Side-chain replacements in a minibinder against Eggerthella lenta bifunctional autolysin

The target was the bifunctional autolysin of Eggerthella lenta, possibly a single domain of it.

Target sequence: MRDRSQRLHWIETLIGKDRQEARRNNALVIPTDDGDMAIAFSSIVEVVAASRVQPLALLPEQFCGVLFRGNELAPIVDTRAPDTGPGHVVLVEGEGCLLGLQFYGTPYVVDLDETEHALLAIERRPSFPSETLPLLDIDAVAKALLALD

Starting minibinder sequence: SRKERLRKRIKDLLKLARELESAMENDPNFDDEVQSILVQLKFFMIVVRTVLRKLDKVEPGDKEALDLVERTLNQMEDISKMFEDFVERRRRQ

A model of the two together, with the target as the first chain:
């Protein structure tokens, strides 16, 4: 079955998020090696092409590069998705920290008020009930990354 | 040796980053902009320390590994100028 609504609808929805912020509690769902994970629109700054990531060798293994956005330096974490096709980075902000999550594949949008979800401090683990969508706690992710040795 | 010269450059870079951090932590007009720079500096120092630790495991005659460290360090030194420029602008206010 073909579904034309699966084309780049998430881009159009994300572009309009400011117009809709008062009416919907939306999240962007990205594919990762550990399954689909949701990111609340309120945490999203921008989605950009992975080609904008500057590789920086010898980074801690959690990072795949950095991205400059104006005068801001953002670390980029790879979600360990399969390395197929062009990738994207969702830039998020938590605890005053701008950071990026690099993913591959096609994301989609959900309404958190209509979707069973649970907060996940780290982008994976532990297992939730099988019908529950992990919602990434961006503040907790930022804190964990800044606590690296 | 080349390895020792690179180690010194990395340690100098780490020292610079800590000085910039201290200057921003003591800024009398601390605001959201200063907080953002402090977060970025903390990440930057994590990377600098990681590069130093990895350099320590590189054999002195391993030209390819030393070339990689040097290219990475050049990028990091360029990034550090962004932080220096910001701190200098804040100190003139």

All structures and effects described here were computed, by predicting each complex and assessing its interface, and none was measured.

The first variant changed the binder's Val39 to Tyr, and predicted affinity was higher. Valine, on the second helix, had rested against the target's Cys97 and Leu146. Tyrosine kept those contacts, extended to Glu95 and Gly96 in a target loop, and hydrogen-bonded to the Glu95 backbone. Its longer reach probably let it cover more of this surface. The variant became the running best.

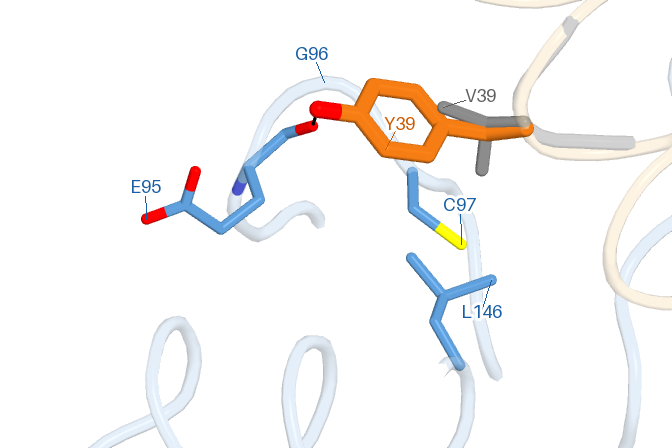
Val39 to Tyr beside target Glu95, Gly96, Cys97 and Leu146, with the old side chain in gray, the new one in orange and the target's residues in blue. The close-ups each come from a single predicted structure, whose polar contacts are dashed; the text counts only contacts that most of the models share.

Replacing Ser36 with Gln, about a turn earlier on that helix, was predicted to be deleterious. Serine had hydrogen-bonded to the target's Glu72, whereas glutamine bonded to Glu93. The exchange of partners was evidently unequal, perhaps because a long, flexible side chain costs more to hold in place. Ser36 stayed.

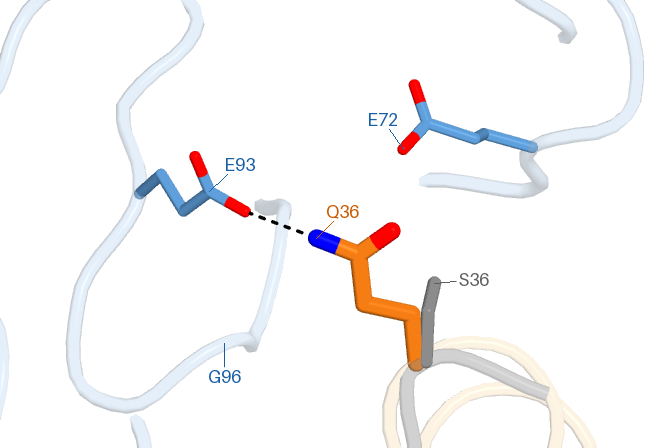
Ser36 to Gln, with target Glu72, Glu93 and Gly96.

Lys54 to Val, toward the far end of the second helix, was predicted to be neutral. Lysine had lain against the target's Leu58 and donated a hydrogen bond to the backbone of Leu59. Valine kept only the Leu58 contact, which suggests that the hydrogen bond added little on balance. The running best retained lysine.

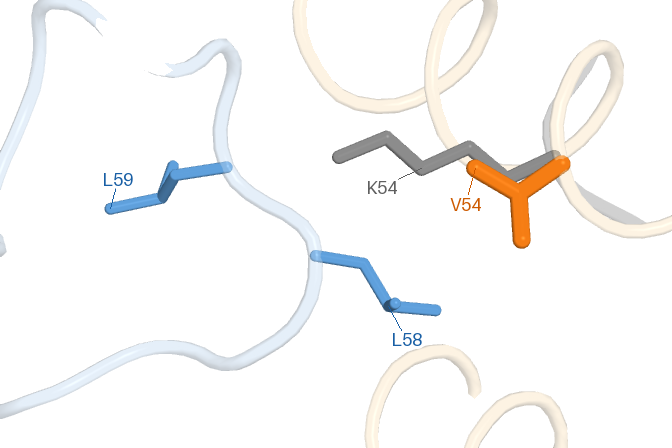
Lys54 to Val, with target Leu58 and Leu59.

The next variant combined Ile46 to Thr with Lys54 to Pro, and the modelled interface deteriorated. Ile46, midway along the second helix, had met the target's Leu146 and Leu148, while threonine only grazed Leu148 and Asp149. Proline gave up the contacts of Lys54 with target Leu58 and Leu59. On the binder's third helix, Thr72 shifted from target Leu58 to Ala57, hydrogen-bonding to its backbone. Lost hydrophobic contact or a helix strained by proline could each be responsible, and neither replacement was kept.

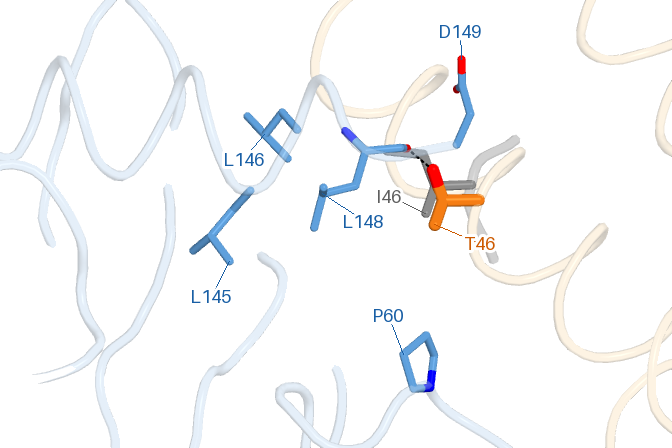
Ile46 to Thr, with target Pro60, Leu145, Leu146, Leu148 and Asp149.

With Ile46 to Glu as the only replacement, the binder was predicted to bind worse. Glutamate left the target's Leu146 and Leu148 and merely brushed its Pro60. The binder's Tyr39 also lost its hold on target Glu95, and Gln75 lost a hydrogen bond to the backbone of target Pro55. A carboxylate is costly to bury among leucines, so this position appeared to need a nonpolar side chain. Isoleucine remained.

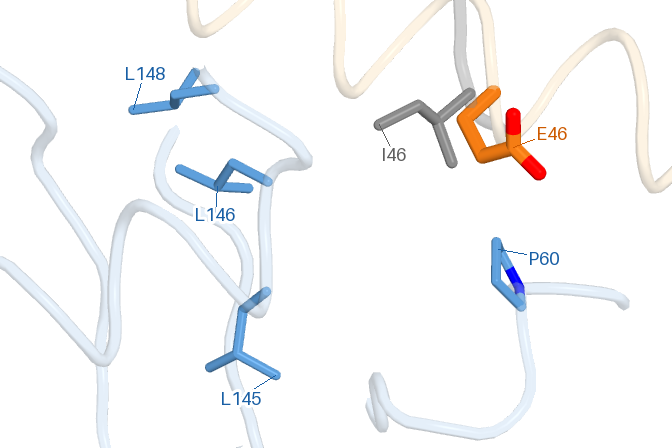
Ile46 to Glu, with target Pro60, Leu145, Leu146 and Leu148.

Tyr39 to Met together with Phe43 to Tyr lowered predicted affinity. Methionine still touched the target's Cys97 and Leu146 but no longer reached Glu95 or Gly96. Phe43, also on the second helix, had occupied a hydrophobic pocket formed by target Phe63, Val66, Leu73 and Pro75. Tyrosine there kept Phe63 and Pro75, traded Val66 and Leu73 for Cys97, Leu145 and Leu146, and hydrogen-bonded to the backbone of Ala142. The loss could not be assigned to either replacement, and both were dropped.

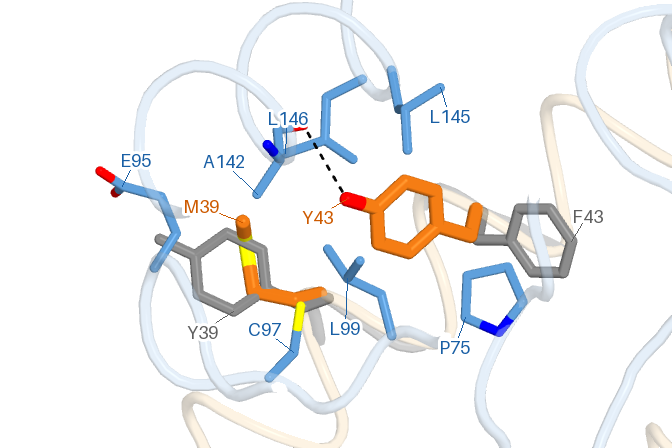
Phe43 to Tyr and Tyr39 to Met, with target Pro75, Glu95, Cys97, Ala142, Leu145 and Leu146.

When the binder's Thr50 was changed to Ser and its Pro60 to Val, the modelled interface improved. Thr50, on the second helix, had leaned against the target's own Pro60. Serine preserved that contact and added a hydrogen bond to the backbone of target Leu58, possibly because losing the methyl group freed the hydroxyl to turn. Binder position 60 lay in a loop and made no lasting contact with the target as either residue. Elsewhere, the binder's Gln75 lost its bond to target Pro55. The serine offered the more visible explanation, but the replacements were not tested apart, and both entered the running best.

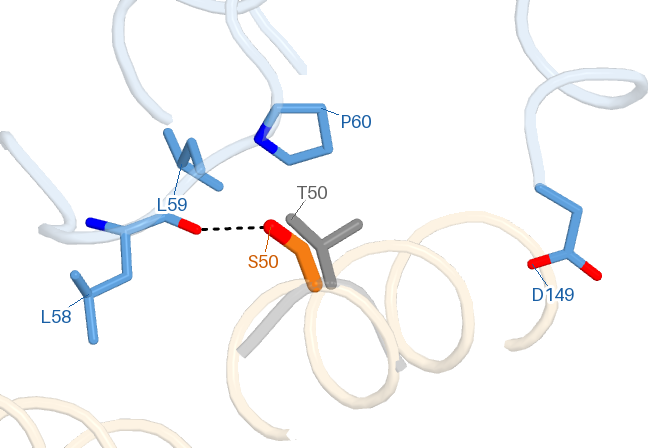
Thr50 to Ser, with target Leu58, Leu59, Pro60 and Asp149.

Phe43 to Tyr on its own was predicted to be strongly deleterious. The ring lost the target's Phe63, Val66 and Leu73, held on to Pro75, and met Cys97, Leu145 and Leu146, this time with no hydrogen bond. The likely difficulty was the added hydroxyl, which needs extra room and sheds its water on entering a largely nonpolar pocket. Phenylalanine was retained.

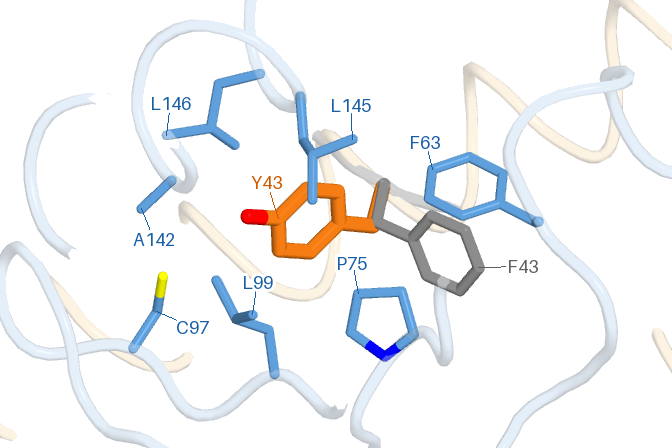
Phe43 to Tyr, with target Phe63, Pro75, Cys97, Leu145 and Leu146.

Changing Tyr39 to Ile gave a lower predicted affinity. In the running best at this stage, tyrosine contacted the target's Cys97 and Leu146 and no longer showed the bond to Glu95. Isoleucine touched the same residues and Gly96 as well, so the contacts did not explain the decline. Tyr39 stayed.

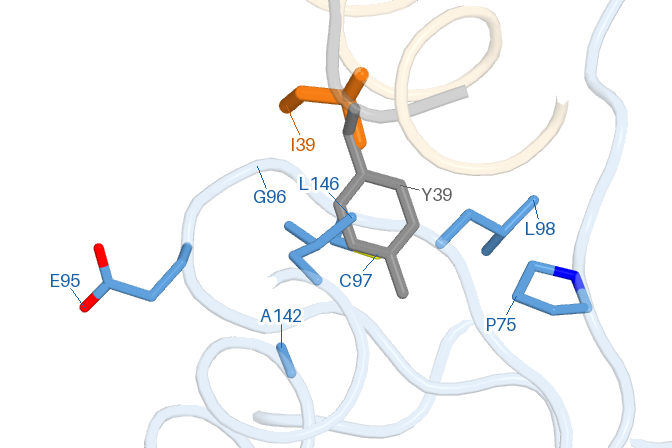
Tyr39 to Ile, with target Glu95, Gly96, Cys97 and Leu146.

Ile10 to Leu, on the binder's first helix, left predicted affinity about the same. Neither side chain engaged the target. On the third helix, Thr72 picked up target Leu56 and Gln75 recovered its bond to the Pro55 backbone, without apparent benefit. This conservative replacement was not carried forward.

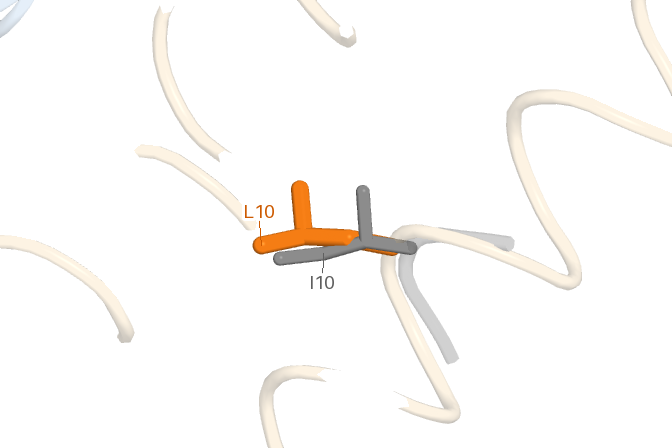
Ile10 to Leu, with no target residue near enough to be drawn.

The variant with Val47 to Gly was predicted to bind much better. Valine, in the middle of the second helix, had pressed against the target's Leu59, which glycine scarcely reached. The gains came at neighbouring binder positions. Phe43 exchanged target Val66 and Leu73 for Leu145 and Leu146 while keeping Phe63 and Pro75, and Ile46 exchanged target Leu148 for Pro60. Glycine usually destabilizes a helix, but here removing the side chain may have cleared an obstruction and let the helix settle more snugly against the target. This variant became the running best.

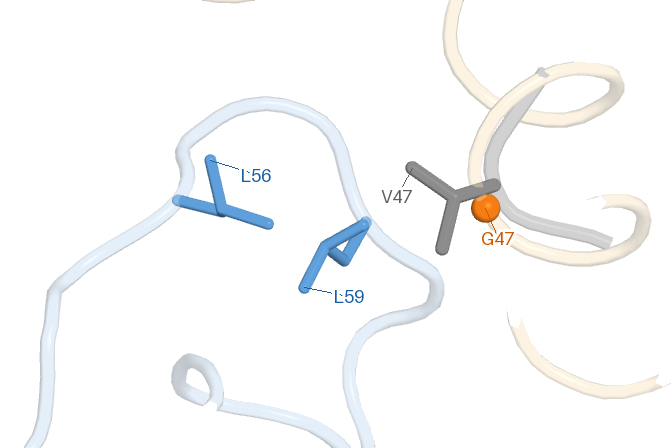
Val47 to Gly, with target Leu56 and Leu59.

Pairing Gln40 to Lys with Met82 to Ala made the modelled interface deteriorate. Gln40, on the second helix, had lain against the target's Glu72 and Leu73 and hydrogen-bonded to the Leu73 backbone. Lysine kept only a nonbonded contact with Leu73 and formed no salt bridge with the nearby glutamate. Met82, on the third helix, had covered target Phe68 and Leu73, which alanine was too short to reach. The salt bridge between binder Arg53 and target Asp149 also disappeared. Any of these losses could have mattered, and both replacements were discarded.

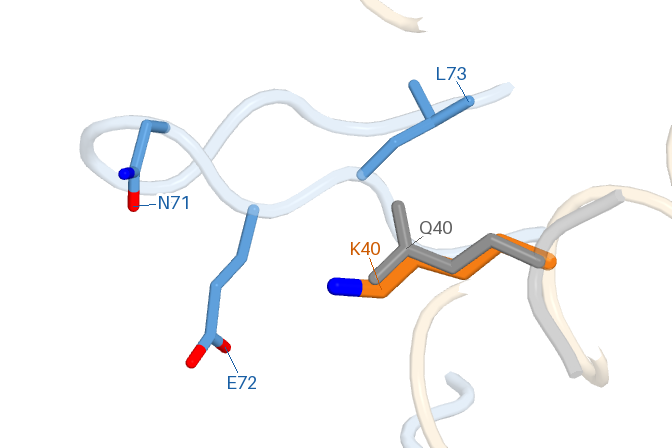
Gln40 to Lys, with target Asn71, Glu72 and Leu73.

Tyr39 to Leu made little difference to predicted affinity. Leucine stayed in touch with the target's Cys97 but lost Leu146. In this background, the position apparently did not depend on an aromatic ring or a hydroxyl. The running best kept tyrosine.

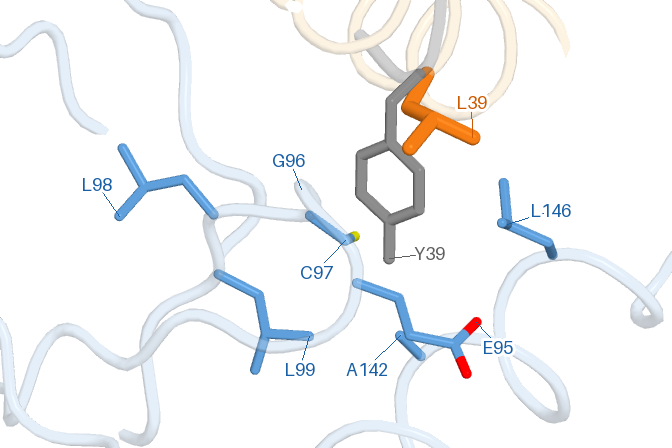
Tyr39 to Leu, with target Gly96, Cys97 and Leu146.

Ile79 to Gln and Met82 to Phe, both on the third helix, were together predicted to be neutral. Glutamine maintained isoleucine's contact with the target's Phe68, added Leu73 and hydrogen-bonded to Gln54. Phenylalanine kept methionine's contact with Leu73 but left Phe68 for Asn71 and Glu72. Either this part of the target tolerated varied large side chains, or a gain at one position offset a loss at the other. Neither replacement was adopted.

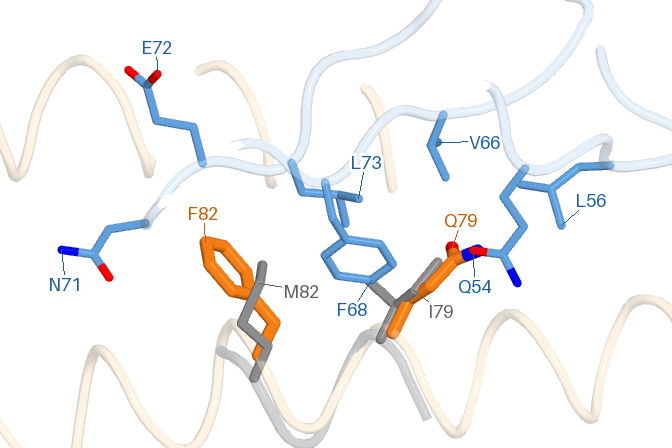
Ile79 to Gln and Met82 to Phe, with target Gln54, Phe68, Asn71, Glu72 and Leu73.

Tyr39 to Ile was tried again, now with Gly47 present, and predicted affinity was essentially unchanged. As before, isoleucine added the target's Gly96 to the Cys97 and Leu146 contacts made by tyrosine. The same contacts had earlier accompanied a decline, so they did not account for the difference. The reseated helix may have relied less on position 39. Tyrosine again stayed.

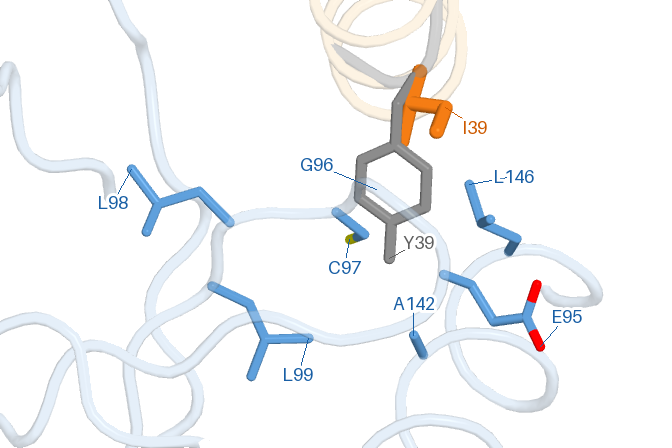
Tyr39 to Ile in the Gly47 background, with target Glu95, Gly96, Cys97 and Leu146.

Replacing Gln35 with His, early in the second helix, was predicted to have no appreciable effect. Both side chains only skimmed the target's Glu95, as might be expected at the rim of the interface. Further along, the binder's Arg53 swapped its salt bridge with target Asp149 for a hydrogen bond to that residue's backbone. Gln35 was retained.

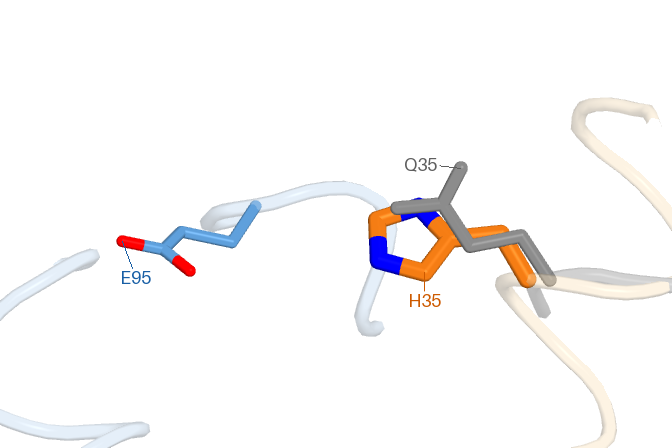
Gln35 to His, with target Glu95.

A variant carrying Phe43 to Tyr and Val51 to Thr was predicted to bind worse. Tyrosine kept the ring's contacts with the target's Phe63, Pro75, Leu145 and Leu146, added Cys97 and hydrogen-bonded to the Ala142 backbone. Threonine, later in the second helix, touched target Leu58 as valine had. The binder's Thr72 also gained Leu58, while Arg53 lost its salt bridge to target Asp149. Both replacements put a hydroxyl against nonpolar surface, which may have cost more than the new bond repaid. Their effects could not be separated, although every variant with Tyr43 had fared worse than its parent. Neither was kept.

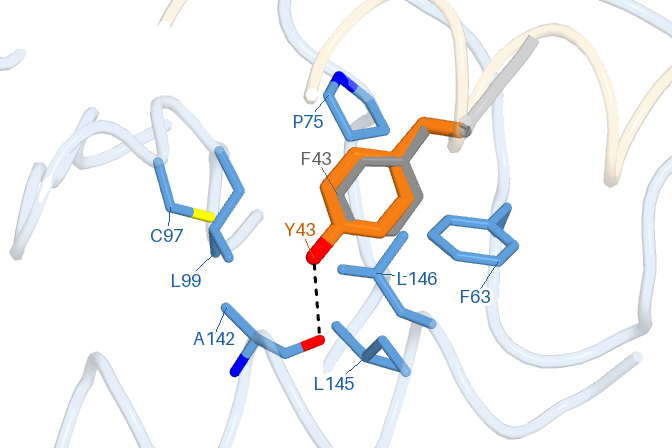
Phe43 to Tyr, with target Phe63, Pro75, Cys97, Ala142, Leu145 and Leu146.

The overall best design carried Val39 to Tyr, Val47 to Gly, Thr50 to Ser and Pro60 to Val. It was predicted to bind much better than the starting design, and its interface was modelled with confidence.

Final minibinder sequence: SRKERLRKRIKDLLKLARELESAMENDPNFDDEVQSILYQLKFFMIGVRSVLRKLDKVEVGDKEALDLVERTLNQMEDISKMFEDFVERRRRQ

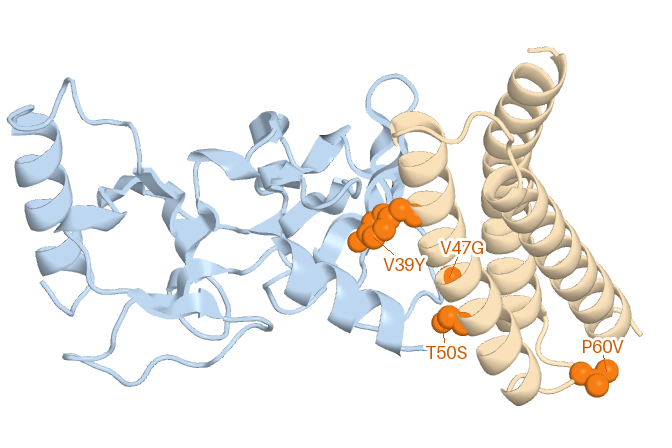
The whole final complex, with the target in pale blue, the binder in pale orange and the side chains that differ from the start as orange spheres.

The predictions favored a binder whose second helix lay close against the target with a hydrophobic centre. That meant phenylalanine at binder position 43 for target Phe63, Pro75, Leu145 and Leu146, a nonpolar residue such as isoleucine at 46 for target Pro60 and Leu146, and glycine at 47 opposite target Leu59. At position 39, beside target Cys97, tyrosine was preferred to valine, though leucine and isoleucine did about as well once Gly47 was present. The binder's Val51, Leu68 and Val69 surrounded target Leu58, while its Ile79 and Met82 covered target Phe68, where a different pair of large side chains was also tolerated.

Around this centre, the favored design placed polar groups where they had partners: binder Ser36 with target Glu72, Gln40 with the Leu73 backbone, Ser50 with the Leu58 backbone, Gln75 with the Pro55 backbone, and Arg49 and Arg53 with Asp149. The predictions argued against tyrosine at binder position 43, glutamate at 46, glutamine at 36 and a return to valine at 47. Thr46 with Pro54, and Lys40 with Ala82, were disfavored only as pairs. Across the run, a close fit with a nonpolar centre appeared to count for more in the predictions than an additional hydrogen bond.